# Reshaping a minibinder for an ASCH domain protein

The starting design was a 66-residue minibinder that laid a strand along the edge of a sheet in its target, an ASCH domain-containing protein from Bacilli.

Target sequence: MNLNKIEKYWNNFKQLHTTTSDTYEAWPFGDNPELATELAQLVLEGKKTATASAYAMYQAENDQLPEVGQYNIILDGQDEPVAIVQTTVVDVIPFDQISSEHAYLEGEGDRSLQYWKDVHEAFFARELLTINQSFSEQMLVVCERFKLLYPFNK

Starting binder: FEQLRRDFEDFLRSKYPDDSQRDLRDEAMRNFRDAVRANPGGSHVPLRYKDGDRNVTLTIRWGQKL

Co-folded model of the target and the binder:
Amino acid sequence: MNLNKIEKYWNNFKQLHTTTSDTYEAWPFGDNPELATELAQLVLEGKKTATASAYAMYQAENDQLPEVGQYNIILDGQDEPVAIVQTTVVDVIPFDQISSEHAYLEGEGDRSLQYWKDVHEAFFARELLTINQSFSEQMLVVCERFKLLYPFNK
Amino acid sequence: FEQLRRDFEDFLRSKYPDDSQRDLRDEAMRNFRDAVRANPGGSHVPLRYKDGDRNVTLTIRWGQKL
Repeated sequence: MNLNKIEKYWNNFKQLHTTTSDTYEAWPFGDNPELATELAQLVLEGKKTATASAYAMYQAENDQLPEVGQYNIILDGQDEPVAIVQTTVVDVIPFDQISSEHAYLEGEGDRSLQYWKDVHEAFFARELLTINQSFSEQMLVVCERFKLLYPFNK
Repeated sequence: FEQLRRDFEDFLRSKYPDDSQRDLRDEAMRNFRDAVRANPGGSHVPLRYKDGDRNVTLTIRWGQKL
């Protein structure tokens, strides 16, 4: 991971925008390089404006949930910074209550709720295994929406 | 974590290259080691550093969001 590139990307953004934030995050989507690159491309195309994560992972690590207003550098599968998004909505929702609207905003596949459920069950099962838990239809999901700030002209 | 520790060490040497800045590098690395110890799961780590007079936090995450 090239932290100098990430910092430079952040500093370039700050010069072009009126933010004074002293905190930011950097992360890739998914759990493999191909998925990270694919989902980052969906963000750049305007198809992906939402993401989801397992609430249990935040609890297991005593981690703070995403906050509305936070800045996120999206990394591709090669850890290259490709976008900055700002979190606009954070909701915690049981998996079996996730809406078709949220699934559509995540932009994957045919953008259907069923496709979303199939993909996310597999993903969450892999993640939860690392903390000795299993997938459940009632598991809490951290649902975020975000706005692409960079490289776009708002 | 071992790769990120090395990457952060290289970043700090690049940002604070002078011998007079050794204390800044050492403090940042101490904070990094403390953060890793407090978060043994390893899915995120805050990198704290100074940019001029400002205290900046970059949090690196992986494997969490789809």

The binder's second strand paired with the backbone of target Asp22, Tyr24 and Ala26. Its first helix covered target Leu3, Asn4 and Glu7, a loop reached target Glu61, and its final residue, Leu66, nestled among hydrophobic side chains.

All structures and binding outcomes here were computed, and none was measured. Each variant was built on the incumbent, the best design so far, and compared with it. Residues are the binder's unless assigned to the target.

## Variant 1

The mutations were threonine 57 to isoleucine, arginine 61 to tyrosine and leucine 66 to tryptophan. Thr57 paired with the target strand, Arg61 formed salt bridges with target Glu25 and Asp63, and Leu66 touched target Leu35, Leu39, His120 and Phe123.

This variant was predicted to be a weaker binder. Strand pairing survived and Trp66 also reached target Glu108 and Val119, but the salt bridges vanished, as did hydrogen bonds to target Glu61 and Thr20. Tryptophan's bulk may have shifted the binder.

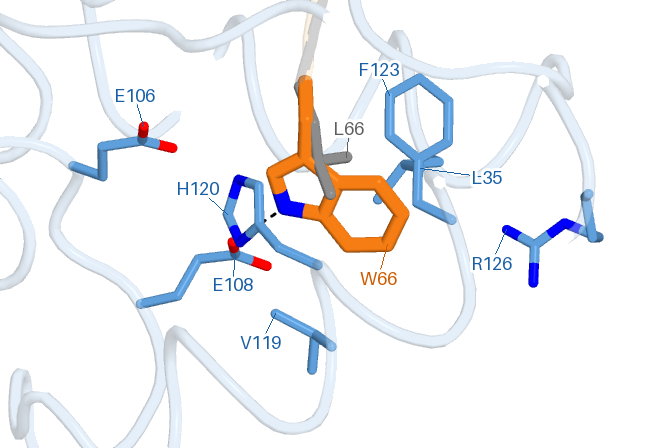
Leucine 66 to tryptophan near target Leu35, Glu108, His120 and Phe123, with the old side chain gray, the new one orange and target residues blue. Dashes in these pictures mark polar contacts in a single prediction; only those that persist from model to model count as bonds in the text.

## Variant 2

This variant changed glycine 41 to alanine, histidine 44 to asparagine, tyrosine 49 to glutamate and aspartate 51 to asparagine. Gly41 had no lasting contact, and His44 hydrogen-bonded to target Glu61. Tyr49 bonded to target Tyr24 and lay against target Glu7, which Asp51 also approached.

The predicted effect on binding was a large reduction, and no reliable complex emerged. Replacing an aromatic ring with a negative charge beside target Glu7 was one plausible cause.

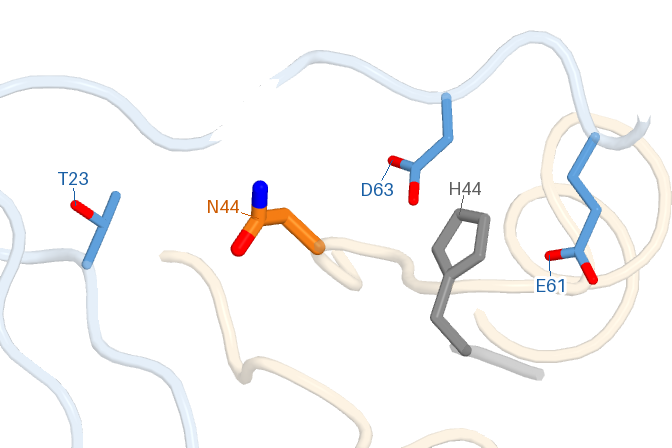
Histidine 44 to asparagine, overlaid on the earlier design's pose, with target Thr23, Glu61 and Asp63.

## Variant 3

Phenylalanine 8 to tyrosine and leucine 47 to phenylalanine altered two contacts with target Leu3, while isoleucine 60 to valine altered one with target Met1.

The combination was predicted to be unfavorable for binding. All three contacts persisted and Asp51 gained a salt bridge with target Lys14, though hydrogen bonds to target Glu61 were lost. The contacts offered no clear explanation.

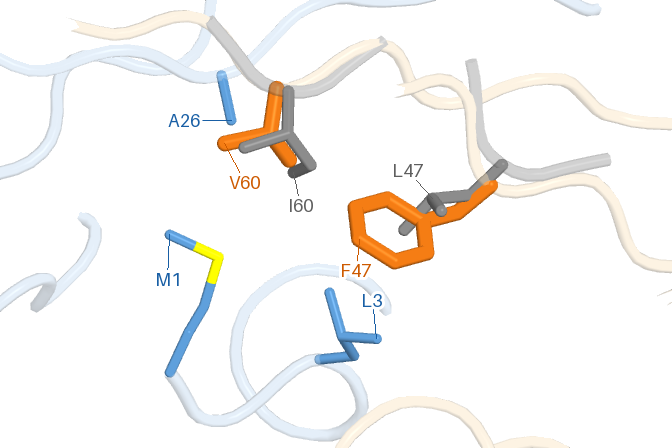
Isoleucine 60 to valine and leucine 47 to phenylalanine, with target Met1, Leu3 and Ala26.

## Variant 4

Valine 45 to proline, at a position without steady contacts, accompanied lysine 65 to phenylalanine. Lys65 lay against target Trp27 and formed a salt bridge with target Glu144.

The variant's predicted affinity rose above the incumbent's, and both mutations were kept. Phe65 gave up the salt bridge and packed against target Trp27 and Ser53, suggesting that this site suited an aromatic ring. Pro45 stayed clear of the target but may have stiffened its loop.

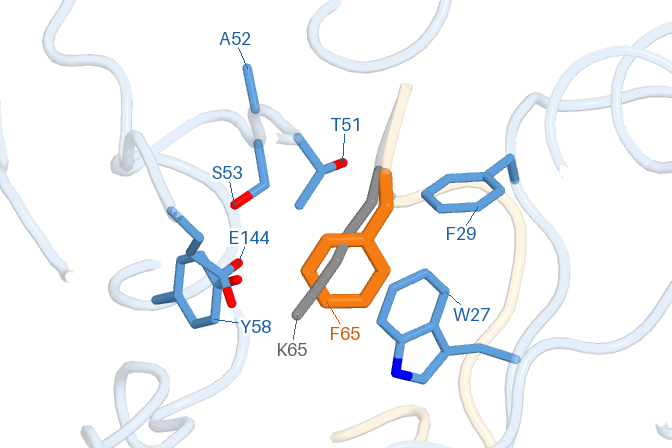
Lysine 65 to phenylalanine among target Trp27, Phe29, Ser53 and Glu144.

## Variant 5

The mutations were lysine 15 to tryptophan, arginine 54 to alanine and leucine 58 to isoleucine. Lys15 and Arg54 formed salt bridges with target Glu7 and Asp22, respectively, and Leu58 touched target Tyr24 and Glu25.

The modelled complex formed less readily. Both bridges disappeared, and Ile58 retained only target Tyr24. Lost charge pairing and poorer strand packing could both have contributed.

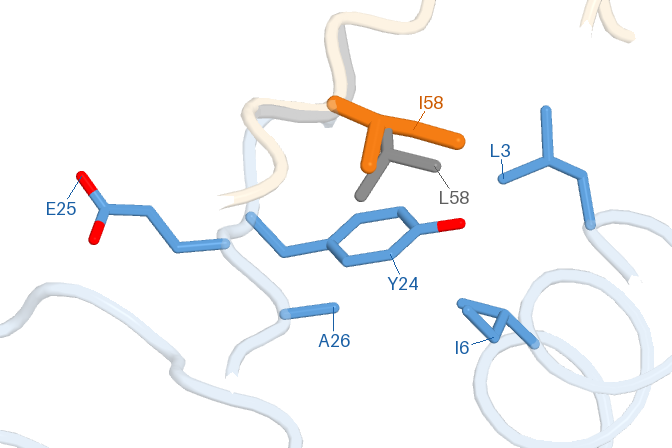
Leucine 58 to isoleucine beside target Ile6, Tyr24 and Glu25.

## Variant 6

This variant combined phenylalanine 8 to asparagine, phenylalanine 11 to leucine and isoleucine 60 to methionine. All three original residues touched target Leu3; Phe11 also met target Asn4 and Glu7, and Ile60 met target Met1.

The predicted binding outlook was strongly negative. Met60 reached further, to target Ile6 and Ala26, but Asn8 only grazed target Leu3 and Leu47 lost it. The hydrophobic cover over that leucine had probably thinned too much.

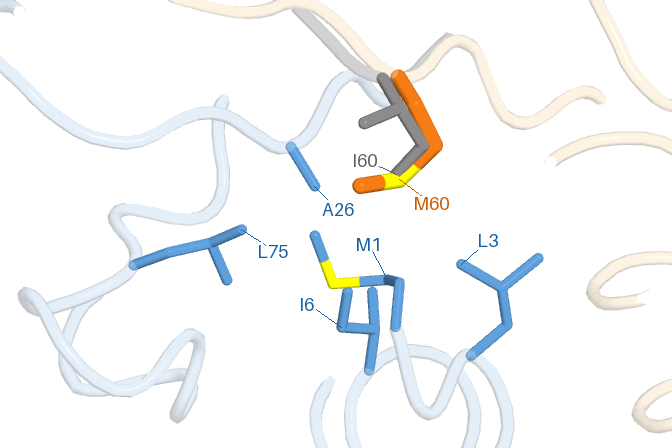
Isoleucine 60 to methionine with target Met1, Leu3, Ile6 and Ala26.

## Variant 7

Serine 43 to tyrosine came with leucine 58 to isoleucine, arginine 61 to asparagine and phenylalanine 65 to asparagine. Ser43 hydrogen-bonded to target Glu61, Leu58 and Arg61 lined the target strand, and Arg61 and Phe65 both touched target Trp27.

The result was a much weaker predicted binder. The asparagines found hydrogen bonds, Asn61 with target Glu25 and Asn65 with target Thr51 and Glu144. These apparently could not offset the smaller side chains around target Trp27 and the lost bonds to target Glu61.

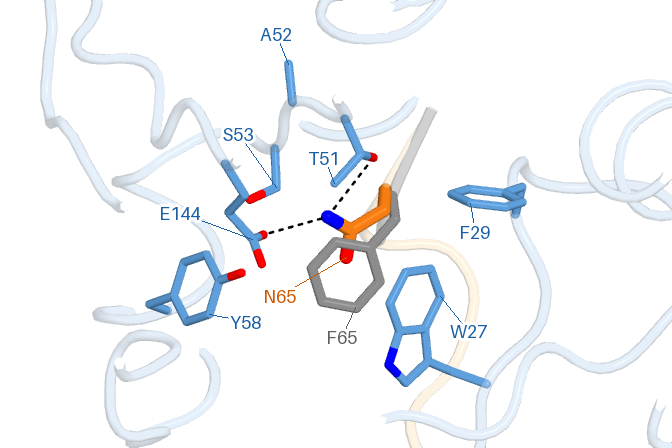
Phenylalanine 65 to asparagine near target Trp27, Thr51 and Glu144.

## Variant 8

The mutations were aspartate 7 to methionine, arginine 61 to phenylalanine and glycine 63 to lysine. Asp7 hydrogen-bonded to the backbone of target Met1, Arg61 held its salt bridges, and Gly63 skimmed the surface near target Asp31.

The computed effect on binding was neutral, and the incumbent stayed. Met7 and Phe61 kept their packing without the polar side-chain bonds, while Lys63 met target Asp31. Arg61's bridges therefore seemed replaceable, although gains and losses may have cancelled.

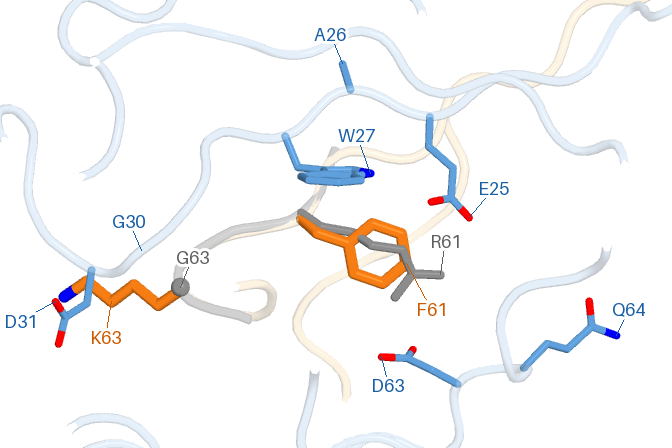
Arginine 61 to phenylalanine and glycine 63 to lysine, with target Glu25, Trp27, Asp31 and Asp63.

## Variant 9

This variant changed phenylalanine 8 to methionine, serine 43 to tyrosine, arginine 54 to lysine and threonine 59 to valine. The original residues contacted target Leu3, Glu61, Asp22 and Glu25, respectively.

The set was predicted to be highly unfavorable. Val59 preserved strand pairing, but Met8 and Lys54 hardly reached their partners, and Tyr43 lost serine's hydrogen bond. Keeping hydrophobicity or charge was apparently insufficient without the original shape.

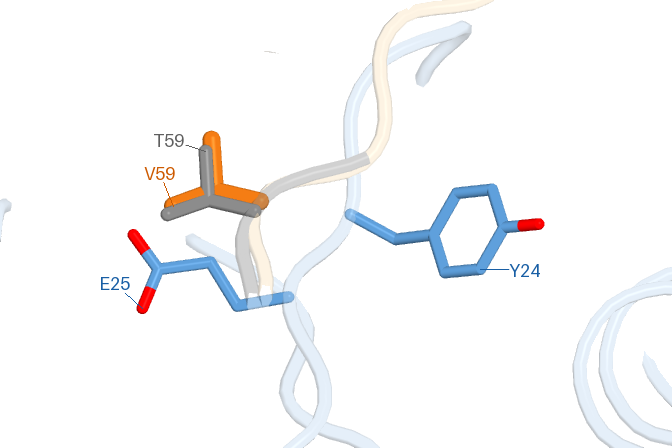
Threonine 59 to valine beside target Tyr24 and Glu25.

## Variant 10

Asparagine 39 to lysine and glycine 42 to arginine added positive charge to a loop. Asn39 hydrogen-bonded to the backbone of target Glu61, which Gly42 brushed.

Predicted affinity sank below the incumbent's. Neither new side chain formed a salt bridge with the nearby acidic residues, so a specific hydrogen bond had seemingly been traded for fleeting contacts.

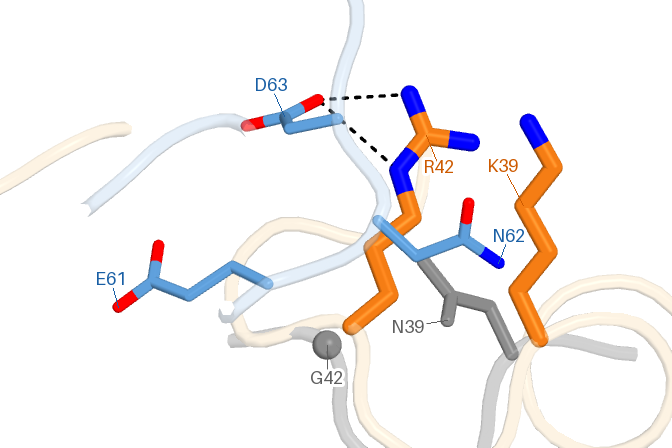
Glycine 42 to arginine and asparagine 39 to lysine near target Glu61, Asn62 and Asp63.

## Variant 11

The mutations were glutamate 2 to aspartate, serine 14 to asparagine, histidine 44 to phenylalanine and glutamine 64 to leucine. Glu2 had no steady partner. Ser14 hydrogen-bonded to target Asn4, His44 to target Glu61 and Asp63, and Gln64 to target Tyr58.

The modelled complex formed more readily, making this the incumbent. Asn14 kept its bond and added packing, Phe44 rested on target Glu61, and Leu64 met target Met57. Added nonpolar contact may have helped, though no mutation was tested alone.

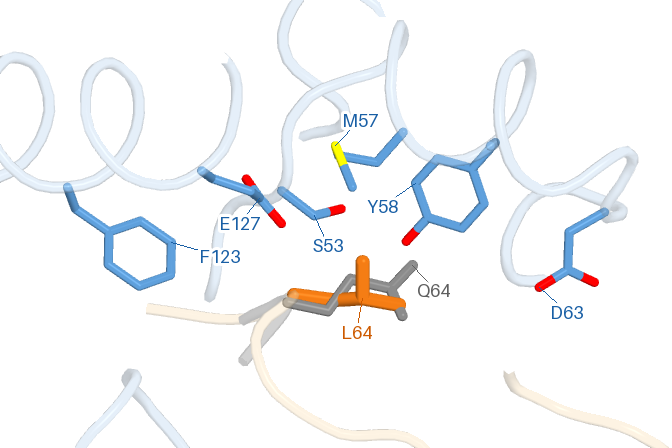
Glutamine 64 to leucine near target Ser53, Met57 and Tyr58.

## Variant 12

Alanine 35 to glutamate, away from the interface, joined two reversions: phenylalanine 44 to histidine and phenylalanine 65 to lysine. The rings had lain against target Glu61 and Trp27, respectively.

The predicted outlook was negative. His44 regained its hydrogen bond to target Glu61 and Lys65 its bridge to target Glu144, while Leu66 lost target Val119. This again suggested that ring packing was worth more than these polar bonds.

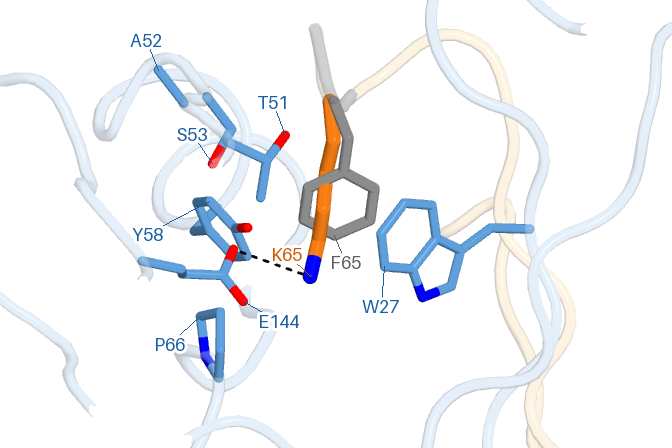
Phenylalanine 65 to lysine with target Trp27, Ser53 and Glu144.

## Variant 13

This variant combined phenylalanine 44 to tyrosine, arginine 54 to phenylalanine and leucine 58 to methionine. Phe44 touched target Glu61, Arg54 paired with target Asp22, and Leu58 contacted target Ile6, Tyr24 and Glu25.

It was a weaker binder in the prediction. Tyr44 packed as before, but Phe54 could not form the salt bridge, and Met58 exchanged target Ile6 and Glu25 for Leu3. The strand mutations were the likelier causes.

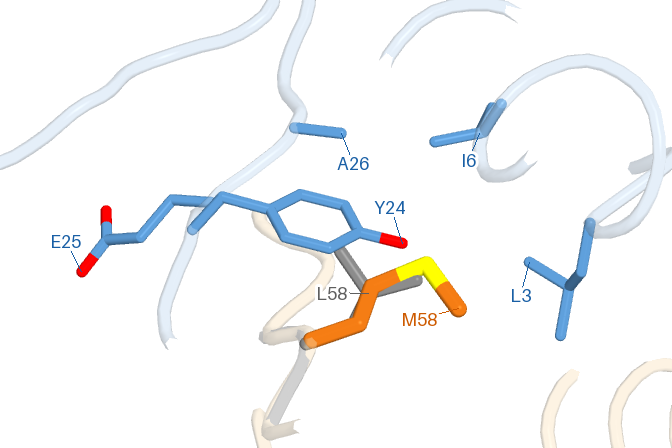
Leucine 58 to methionine among target Leu3, Ile6, Tyr24 and Glu25.

## Variant 14

The mutations were phenylalanine 11 to tyrosine, leucine 58 to asparagine and phenylalanine 65 to methionine. Phe11 covered target Leu3, Asn4 and Glu7, Leu58 lay by target Ile6 and Tyr24, and Phe65 met target Trp27.

The computed effect was a large reduction in binding, with no dependable placement on the target. A polar asparagine in Leu58's hydrophobic surroundings was a reasonable suspect.

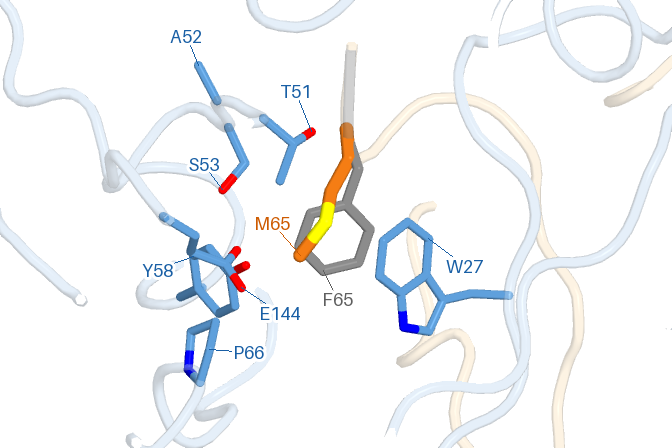
Phenylalanine 65 to methionine with target Trp27, Ser53 and Tyr58.

## Variant 15

Glycine 41 to proline accompanied tyrosine 49 to alanine and arginine 54 to leucine. Gly41 grazed target Glu61, Tyr49 spanned target Glu7 and Tyr24, and Arg54 paired with target Asp22.

These mutations were predicted to be very unfavorable, leaving the binding geometry uncertain. Neither alanine nor leucine could supply the former polar bonds, and proline may have distorted the loop.

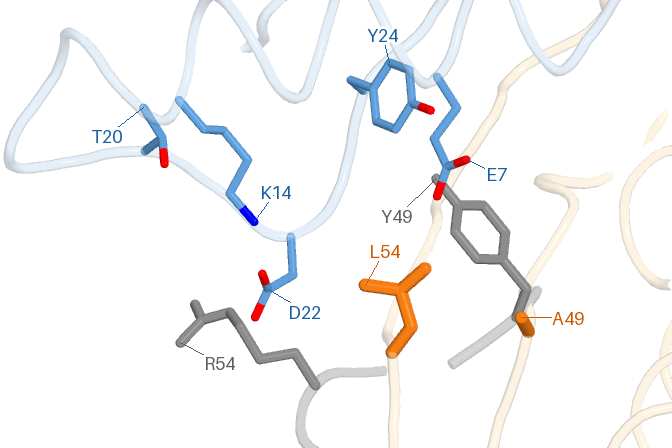
Arginine 54 to leucine and tyrosine 49 to alanine, overlaid on the earlier design's pose, with target Glu7, Asp22 and Tyr24.

## Variant 16

This variant changed tyrosine 49 to serine, arginine 61 to lysine and phenylalanine 65 to leucine. Tyr49 contacted target Glu7 and Tyr24, while Arg61 and Phe65 both touched target Trp27.

Predicted affinity fell far below the incumbent's, and no trustworthy arrangement was found. The same had happened whenever Tyr49 was replaced, suggesting that its ring and reach mattered, though other mutations were always present.

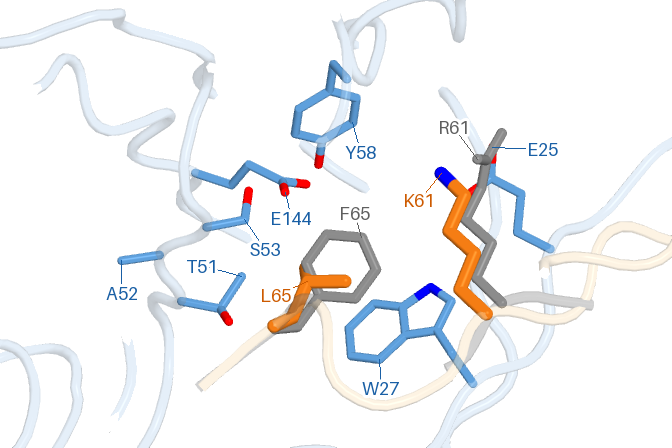
Phenylalanine 65 to leucine and arginine 61 to lysine near target Glu25, Trp27 and Glu144.

## Variant 17

The mutations were phenylalanine 1 to glutamine, glutamine 3 to glutamate and aspartate 23 to arginine. None of the original residues touched the target steadily.

The modelled complex formed more readily, and all three were kept. Only Glu3 approached the target, brushing its Met1, so the contacts did not explain the gain.

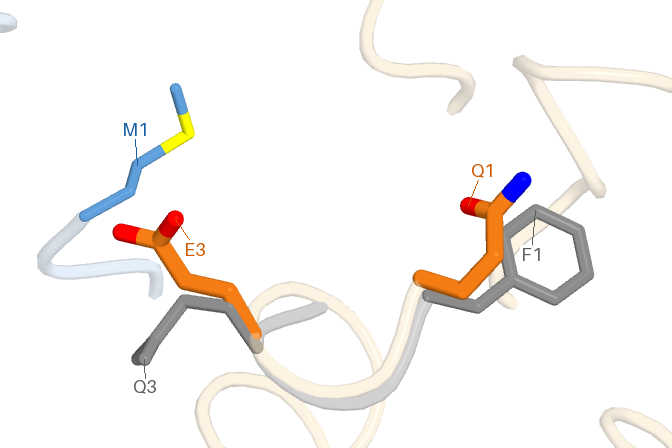
Glutamine 3 to glutamate and phenylalanine 1 to glutamine, with target Met1.

## The final design

The best design carried the mutations of variants 4, 11 and 17. It was predicted to bind far better than the start, with a confidently modelled interface.

Final binder: QDELRRDFEDFLRNKYPDDSQRRLRDEAMRNFRDAVRANPGGSFPPLRYKDGDRNVTLTIRWGLFL

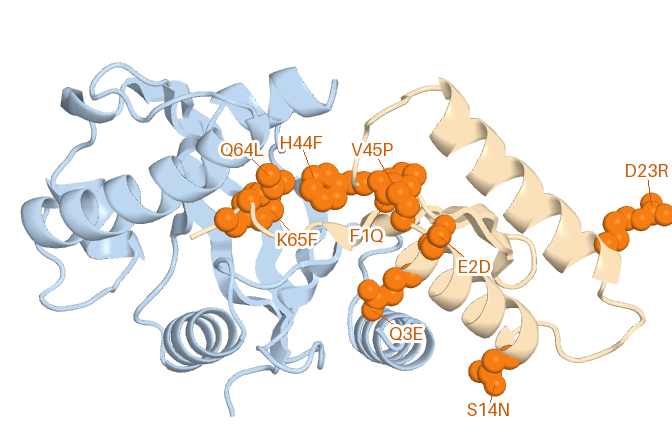
The final complex, with the target pale blue, the binder pale orange and side chains that differ from the start shown as orange spheres.

## What this target wants

Because mutations came in groups, preferences at single positions remain inferences. The predictions favored a strand pairing through binder positions 57, 59 and 61, with leucine at 58 against target Ile6 and Tyr24. They favored a hydrophobic cover of Phe8, Phe11, Leu47 and Ile60 over target Leu3, with Tyr49 spanning target Glu7 and Tyr24 and Arg54 reaching target Asp22.

At the binder's tail, they favored leucine at 64 by target Met57, phenylalanine at 65 by target Trp27, and leucine at 66 in the hydrophobic pocket. Position 61 appeared to accept arginine or phenylalanine. Near target Glu61, the preferred loop combined hydrogen bonds from Asn39 and Ser43 with a phenylalanine at 44.

The predictions argued against removing the rings at 8, 11, 49 and 65, replacing Leu58 or Arg54, enlarging Ser43 or Leu66, and adding positive charge to the loop merely because acidic target residues lay nearby.